Substitutions in a nanobody designed against a Chromobacterium TonB C-terminal domain-containing protein

Target sequence: MLAVAAAGLSLPAFALEANCRHMAAPAYPIRAEMDKIAGDVTLVFHTDARGRYDGRASMVFSATIPEAYREDFRLALDAMLEEYRCRPNANLQLKLRFVPDDGAQR

Starting nanobody (VHH) sequence: QVQLVESGGGLVQAGGSLRLSCAASGFTFSSTAMYWYRQAPGKEREWVAAISSSGSSTRYADSVKGRFTISRDNAKNTVYLQMNSLKPEDTAVYYCNVWVRIGNGIEQNYWGQGTQVTVSA

Here is the predicted structure of the unmutated complex.
Amino acid sequence: MLAVAAAGLSLPAFALEANCRHMAAPAYPIRAEMDKIAGDVTLVFHTDARGRYDGRASMVFSATIPEAYREDFRLALDAMLEEYRCRPNANLQLKLRFVPDDGAQR
Amino acid sequence: QVQLVESGGGLVQAGGSLRLSCAASGFTFSSTAMYWYRQAPGKEREWVAAISSSGSSTRYADSVKGRFTISRDNAKNTVYLQMNSLKPEDTAVYYCNVWVRIGNGIEQNYWGQGTQVTVSA
């Protein structure tokens, strides 16, 4: 049955990966990539009863991503999250790193 | 999908030793750097050690340098943390960590579930 919830306390951060079957990569925002804007974004988002992103996310940007570019990232990440299939009614976290291709120094 | 599973934690006396393991799957382990972090109660998660994909380069936080050794076995997809001369301040949940490329210019950070290390005075 379910007393499992008490024994499980099964809501730690690591459950994030186990809760999603598809985790599409975002598009690198074009202006940010051209301007070599790099950094980390930590996302917290919520899924509805169907396991789909419900449109609400909290996004924390590293200082290396200037304010002027953050809406570009929000749009790309929002589009990415719409493709996710995850556990229903879950609060999920992931962290992404954007590293632009330097193109020349190989 | 990426999976990291730590083991080897436990209760040990100050001055003692433990060896942690992290079994990895779901990415090309032999081409990927690996990290250990830890989190003590009421504190933020902190970096402990890093090892390059081949195992040829290692780095350590100052607080553990000389006492902890990170290593890897690419045939077994496993990274290790040998912890010697343990102190009560080493008490924490220990996590292995990896950045895995998921797209052009984009990496995702993954954590294991953690393994508890408790060092008694």

The site centers on the target strand Leu94–Val99 and a neighboring loop containing Ala25, Pro26 and Tyr28. The binder's CDR3 pairs with this strand, with Gly105, Glu107 and Asn109 forming backbone hydrogen bonds to target Val99, Arg97 and Lys95, respectively. Numbering is sequential along each chain rather than by an antibody scheme.

All structures and effects on binding are computed estimates, presumably reasonable but not measured. Every substitution is in the binder, and each mutant is compared with the parent sequence, the best design up to that point.

Carrying Gly105→Pro + Ile106→Val, the binder is predicted to attach far less firmly. In the parent sequence, Gly105 bonds to target Val99, while Ile106 rests against target Pro26, Tyr28 and Phe98. The mutant has no reliably modelled binding mode, and the effects of the two substitutions cannot be separated.

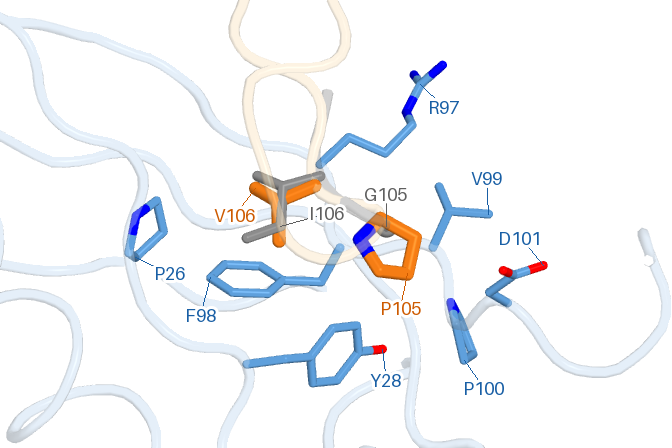
Gly105→Pro + Ile106→Val near target Pro26, Tyr28 and Val99, with old side chains gray, new ones orange and target residues blue. Here and below, any dashes link polar atoms that lie close in one sampled model; only those that persist from model to model count as bonds in the text.

The Gly105→Tyr + Ile106→Ser mutant is set against the parent sequence, and its predicted binding is far inferior. It adds a ring beside target Val99 and leaves a small polar group where isoleucine met target Phe98. Either change might explain why no dependable complex emerges.

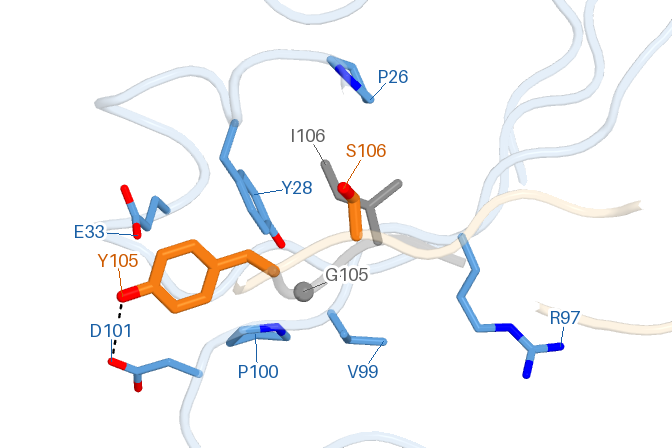
Gly105→Tyr + Ile106→Ser near target Pro26, Tyr28 and Val99.

As for Gln108→Leu, the binder is expected to bind better. Glutamine contacts only target Leu96, whereas leucine also reaches target Met23 and Leu94. The binder shifts, bringing its Ile106 against target Ala25. A nonpolar side chain probably suits this hydrophobic patch better than an amide does, and Leu108 is carried forward.

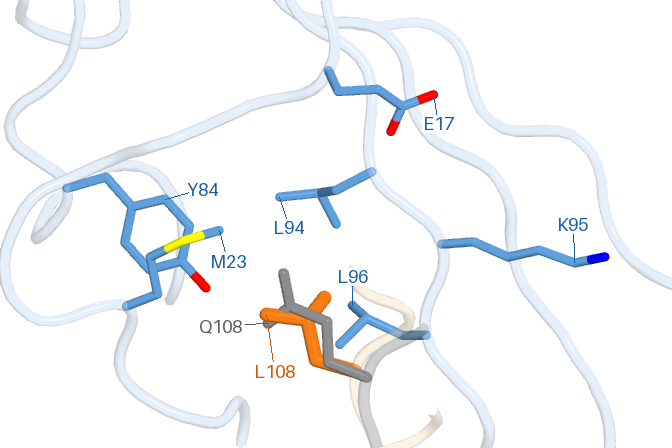
Gln108→Leu near target Met23, Leu94 and Leu96.

After Ile106→Trp + Leu108→Ala, modelled binding deteriorates sharply, and the binder cannot be placed with confidence. Tryptophan may crowd the space by target Pro26 and Phe98, while alanine is probably too short to span the patch that leucine covers.

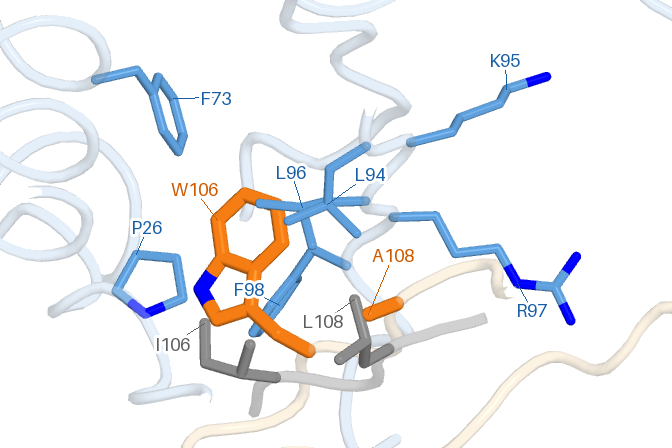
Ile106→Trp + Leu108→Ala near target Pro26, Leu94, Leu96 and Phe98.

The Ile102→Trp + Gly103→Leu mutant greatly underperforms the parent sequence in predicted binding. Position 102 extends its reach from target Ala25 to Met23, Ala24, Pro26 and Leu96, and Leu103 lies against target Ala25, which glycine only grazed. The binder moves: its Trp99 meets target Asp40, its Tyr110 hydrogen-bonds to target Glu17, and its Ile106 leaves target Ala25. These contact changes, mostly gains, do not explain the decline.

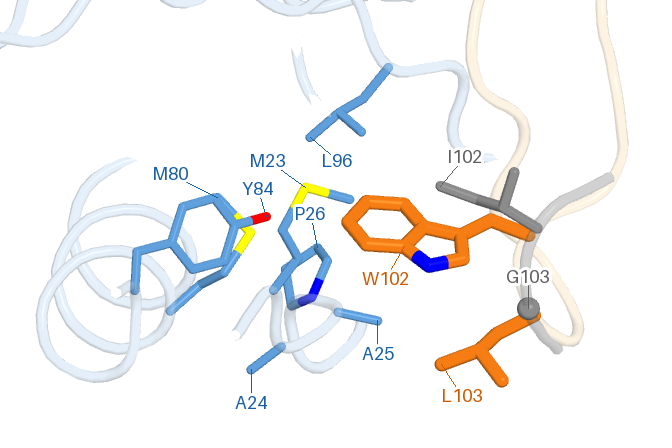
Ile102→Trp + Gly103→Leu near target Met23, Ala25 and Leu96, with the old binder superimposed on the new pose.

Carrying Leu108→Asp, the binder is expected to hold the target much less firmly. No credible complex remains. Aspartate presumably cannot replace leucine against target Met23, Leu94 and Leu96, because burying a charge among nonpolar side chains is costly.

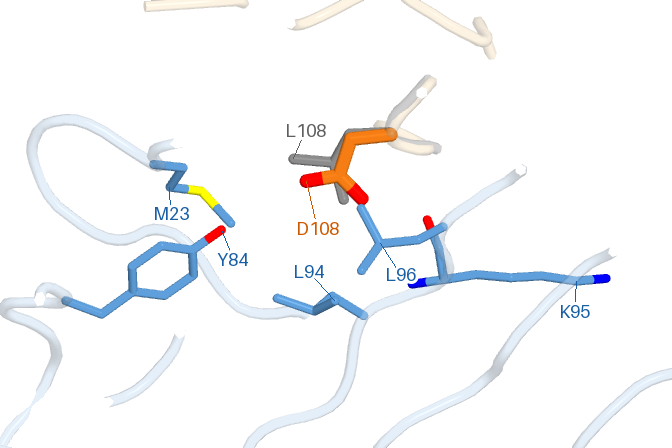
Leu108→Asp superimposed on the earlier design's pose, near target Met23, Leu94 and Leu96.

When Asn104→Arg + Glu107→Tyr is set against the parent sequence, computed binding is about the same. Arg104 forms a salt bridge with target Asp101, which asparagine only brushed. Tyr107 keeps the backbone bond to target Arg97 and adds packing against target Val99, while binder Ile106 loses target Ala25. The new contacts bring no clear net benefit, and the pair is not adopted.

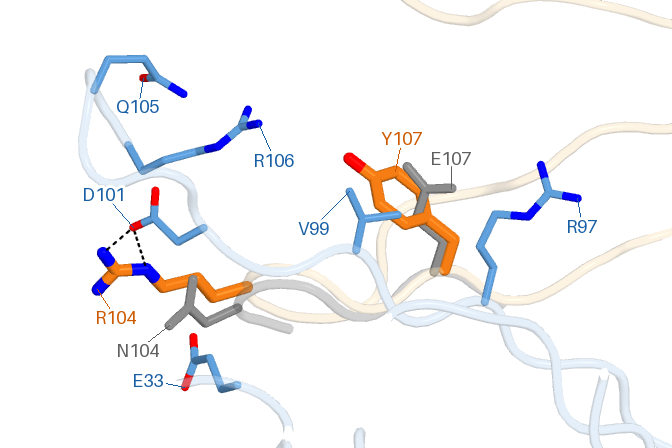
Asn104→Arg + Glu107→Tyr near target Arg97, Val99 and Asp101.

As for Asn104→Arg alone, the binder is predicted to bind about as well as before. Its placement shifts, but arginine, like asparagine, merely skims target Tyr28, Glu33 and Asp101. The salt bridge does not recur, suggesting a peripheral position, and Asn104 stays.

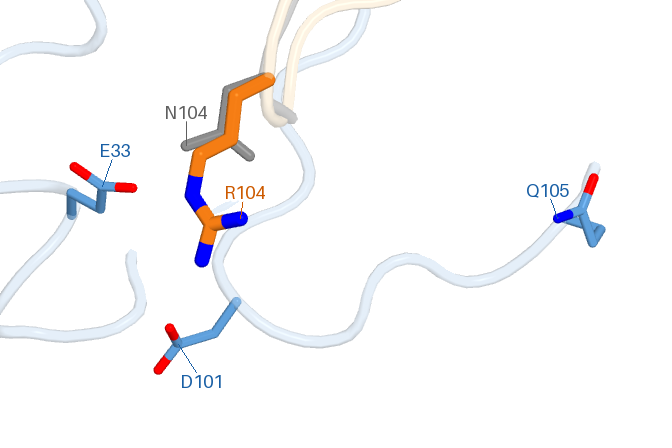
Asn104→Arg near target Glu33, Asp101 and Gln105.

After Arg101→Glu, predicted binding deteriorates greatly. Neither residue has a lasting contact with the target, yet the binder repositions: its Asn104 bonds to the backbone of target Pro26, and its Ile106 trades target Ala25 for Leu96. The contacts offer no clear cause, although the charge reversal might alter the shape of CDR3.

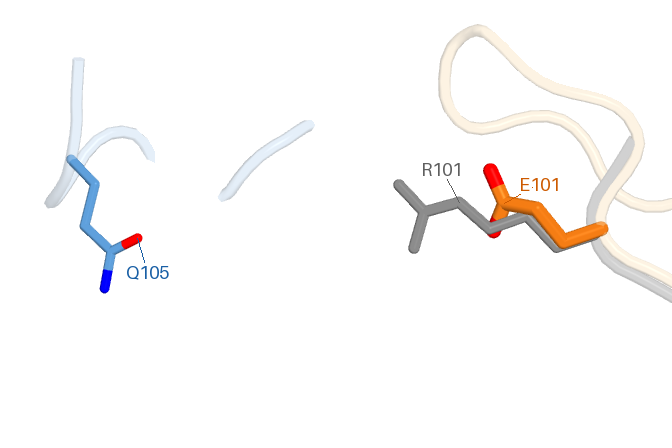
Arg101→Glu shown with target Gln105.

The Gly105→Trp mutant's modelled binding falls far short of that of the parent sequence. Glycine pairs with the backbone of target Val99, but with tryptophan no trustworthy arrangement is found. The indole may be too bulky, or the loop may need the backbone freedom of glycine.

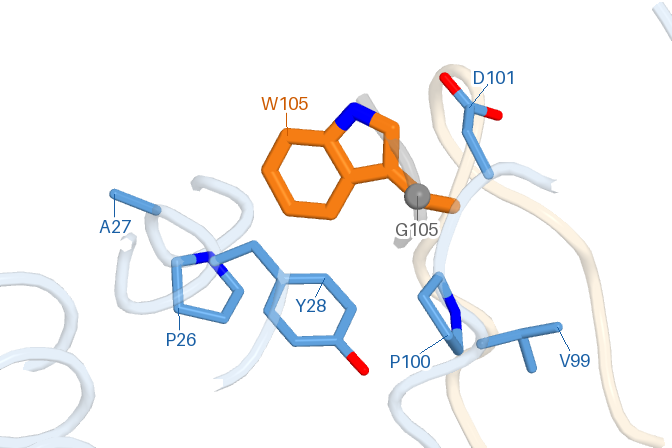
Gly105→Trp near target Pro26, Tyr28 and Val99.

Carrying Gly105→Pro + Asn109→His, the binder is predicted to attach far more weakly. The original residues bond to target Val99 and Lys95, so both ends of the strand pairing are altered at once. The resulting complex is too uncertain to interpret.

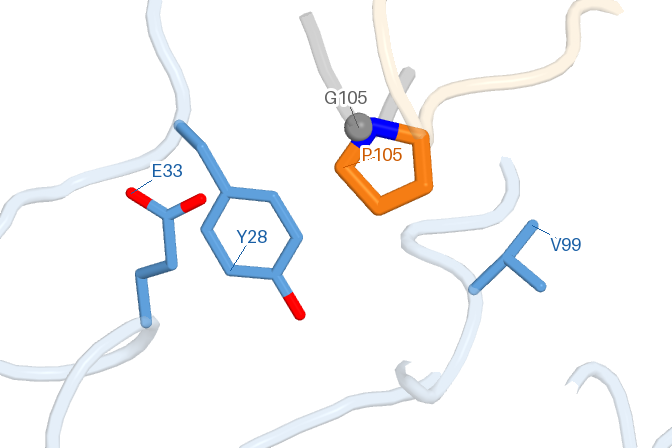
Gly105→Pro, from the double mutant, near target Tyr28, Glu33 and Val99.

Set against the parent sequence, Leu108→Tyr gives far inferior computed binding. The fit against target Met23, Leu94 and Leu96 gives way to an ill-defined complex. Taken with the glutamine and aspartate results, this suggests that the patch prefers a medium-sized aliphatic group to a polar one or a large ring.

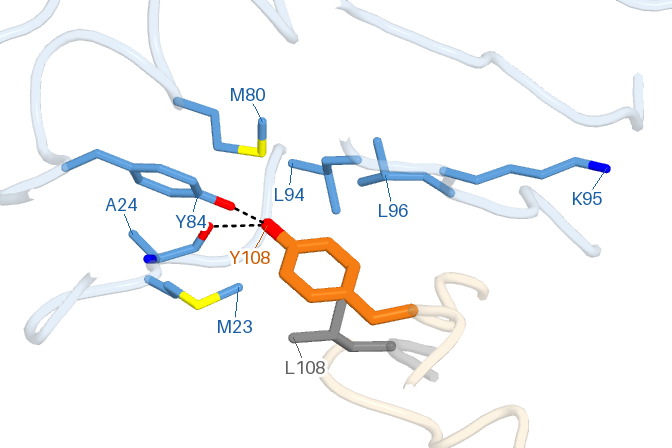
Leu108→Tyr near target Met23, Tyr84, Leu94 and Leu96.

As for Asn104→Arg + Ile106→Phe, the binder ends up with much worse predicted binding and no dependable position on the target. Because Arg104 alone is roughly neutral, phenylalanine is the likely cause. Its rigid ring may not fit where isoleucine sits among target Ala25, Pro26, Tyr28 and Phe98.

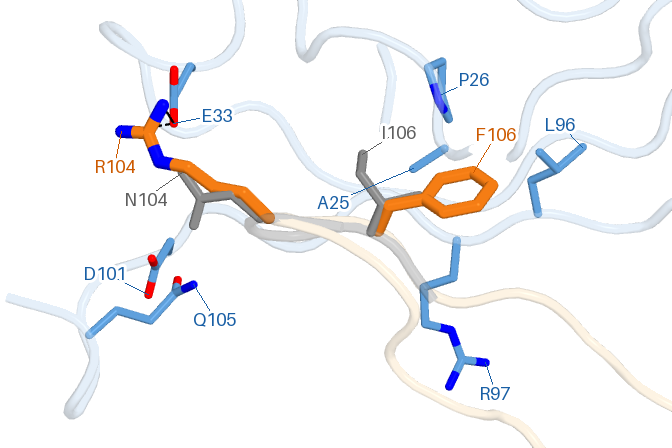
Asn104→Arg + Ile106→Phe near target Ala25, Pro26 and Asp101.

After Gly105→Pro alone, expected binding deteriorates severely, with no convincing bound structure. Proline is therefore enough to produce a loss like those of the double mutants containing it. It restricts the backbone and lacks an amide hydrogen, either of which could disrupt pairing with target Val99.

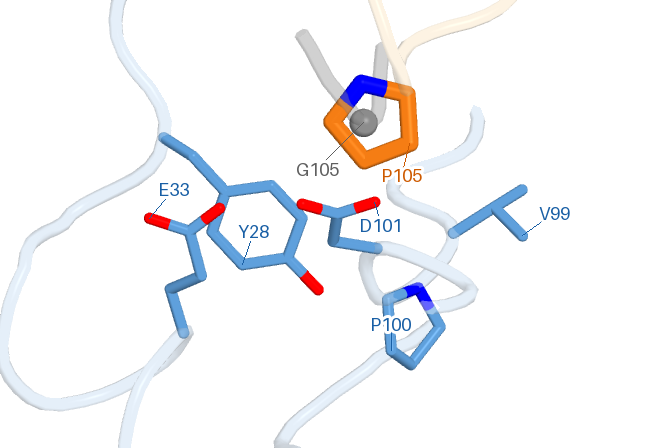
Gly105→Pro near target Tyr28, Val99 and Pro100.

The Ala33→Asp + Glu107→Tyr mutant greatly outperforms the parent sequence in predicted binding. The binder shifts, and Tyr107 retains the backbone bond to target Arg97 while adding a contact with target Val99, a plausible partner for its ring. Binder position 33, in CDR1, has no persistent target contact before or after. Since Tyr107 gives no clear gain alongside Arg104, its packing does not fully explain the result, and neither substitution can take sole credit. Both are carried forward.

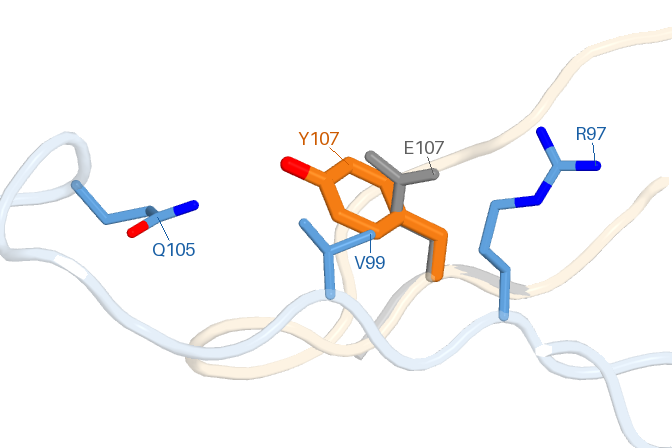
Glu107→Tyr near target Arg97, Val99 and Gln105.

Carrying Gly105→Ser + Asn109→Ser, the binder is expected to attach less firmly than the new parent sequence. The backbone bonds to target Val99 and Lys95 survive. Ser105 also touches target Tyr28 and makes a further hydrogen bond to the Val99 backbone, and binder Arg45 forms a salt bridge with target Glu17. These additions leave the decline unexplained, and either serine could be responsible.

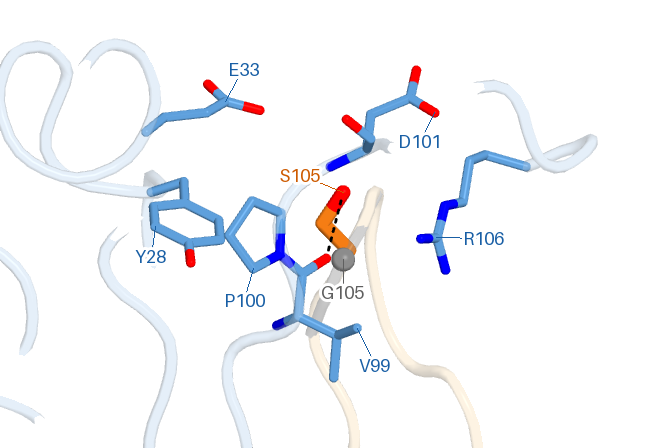
Gly105→Ser near target Tyr28, Val99 and Asp101.

The Ile106→Leu mutant is set against the parent sequence, and its modelled binding is inferior. Leucine keeps contact with target Pro26 and Phe98 but loses target Tyr28. As the two side chains are isomers, shape appears to matter here as well as hydrophobicity, and the β-branching of isoleucine may also favor a strand conformation.

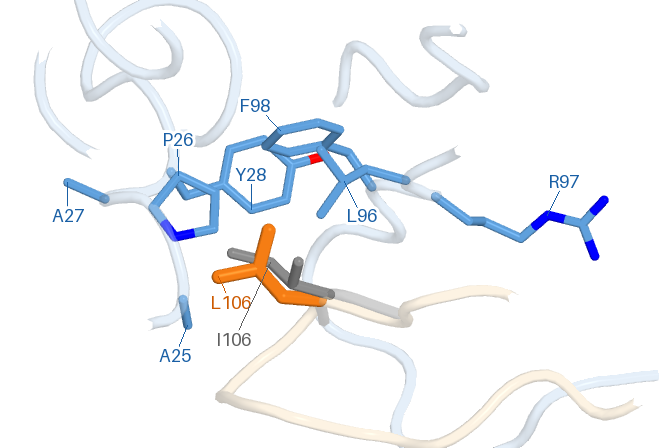
Ile106→Leu near target Pro26, Tyr28 and Phe98.

As for Ile106→Ala + Tyr107→Asp, the binder is predicted to bind much worse. Ala106 still meets target Pro26 and Phe98 but no longer reaches Tyr28. Asp107 preserves the backbone bond to target Arg97 but gives up the packing against Val99. The lost nonpolar contact probably outweighs a new salt bridge between binder Arg45 and target Glu17.

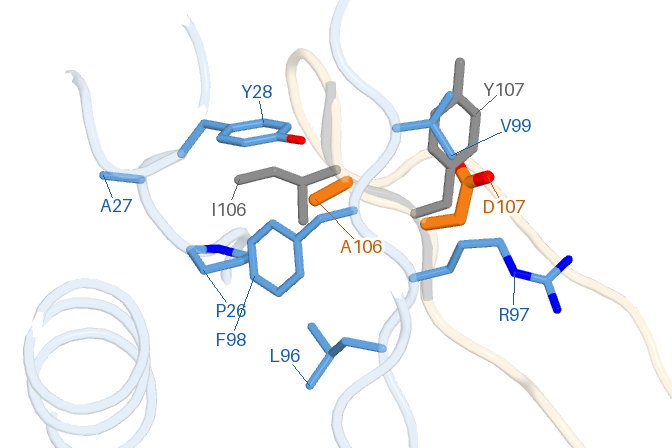
Ile106→Ala + Tyr107→Asp near target Tyr28, Arg97, Phe98 and Val99.

The best design overall carries Ala33→Asp + Glu107→Tyr + Gln108→Leu. It has a confidently modelled interface and is predicted to bind far better than the starting nanobody.

Final sequence: QVQLVESGGGLVQAGGSLRLSCAASGFTFSSTDMYWYRQAPGKEREWVAAISSSGSSTRYADSVKGRFTISRDNAKNTVYLQMNSLKPEDTAVYYCNVWVRIGNGIYLNYWGQGTQVTVSA

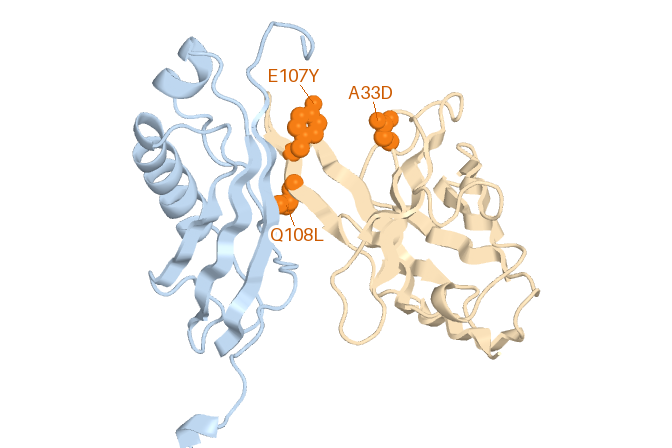
The final complex, with the target pale blue, the binder pale orange and side chains that differ from the start as orange spheres.

The predictions favor a CDR3 that pairs with the target strand through the backbone of binder positions 105, 107 and 109, with closely fitting aliphatic side chains between them. Isoleucine is preferred at 106, against target Pro26, Tyr28 and Phe98, and leucine at 108, against target Met23, Leu94 and Leu96. Position 105 is best left as glycine, and Tyr107 is favored in combination with Asp33. Around this core, binder Trp99 lies across target Lys95–Arg97, binder Ile102 meets target Ala25, and the binder's framework Trp111 meets target Glu17.

The predictions disfavor proline or bulky residues at binder position 105, aromatic rings or even leucine at 106, aspartate or tyrosine at 108, and charge reversal at 101. Mutants that shrink 106 or 108, or enlarge 102 and 103 together, also fare poorly, though each involves paired substitutions. Extra contacts at the margins of the site are not reliably rewarded, and the fit along the paired strand appears to matter more.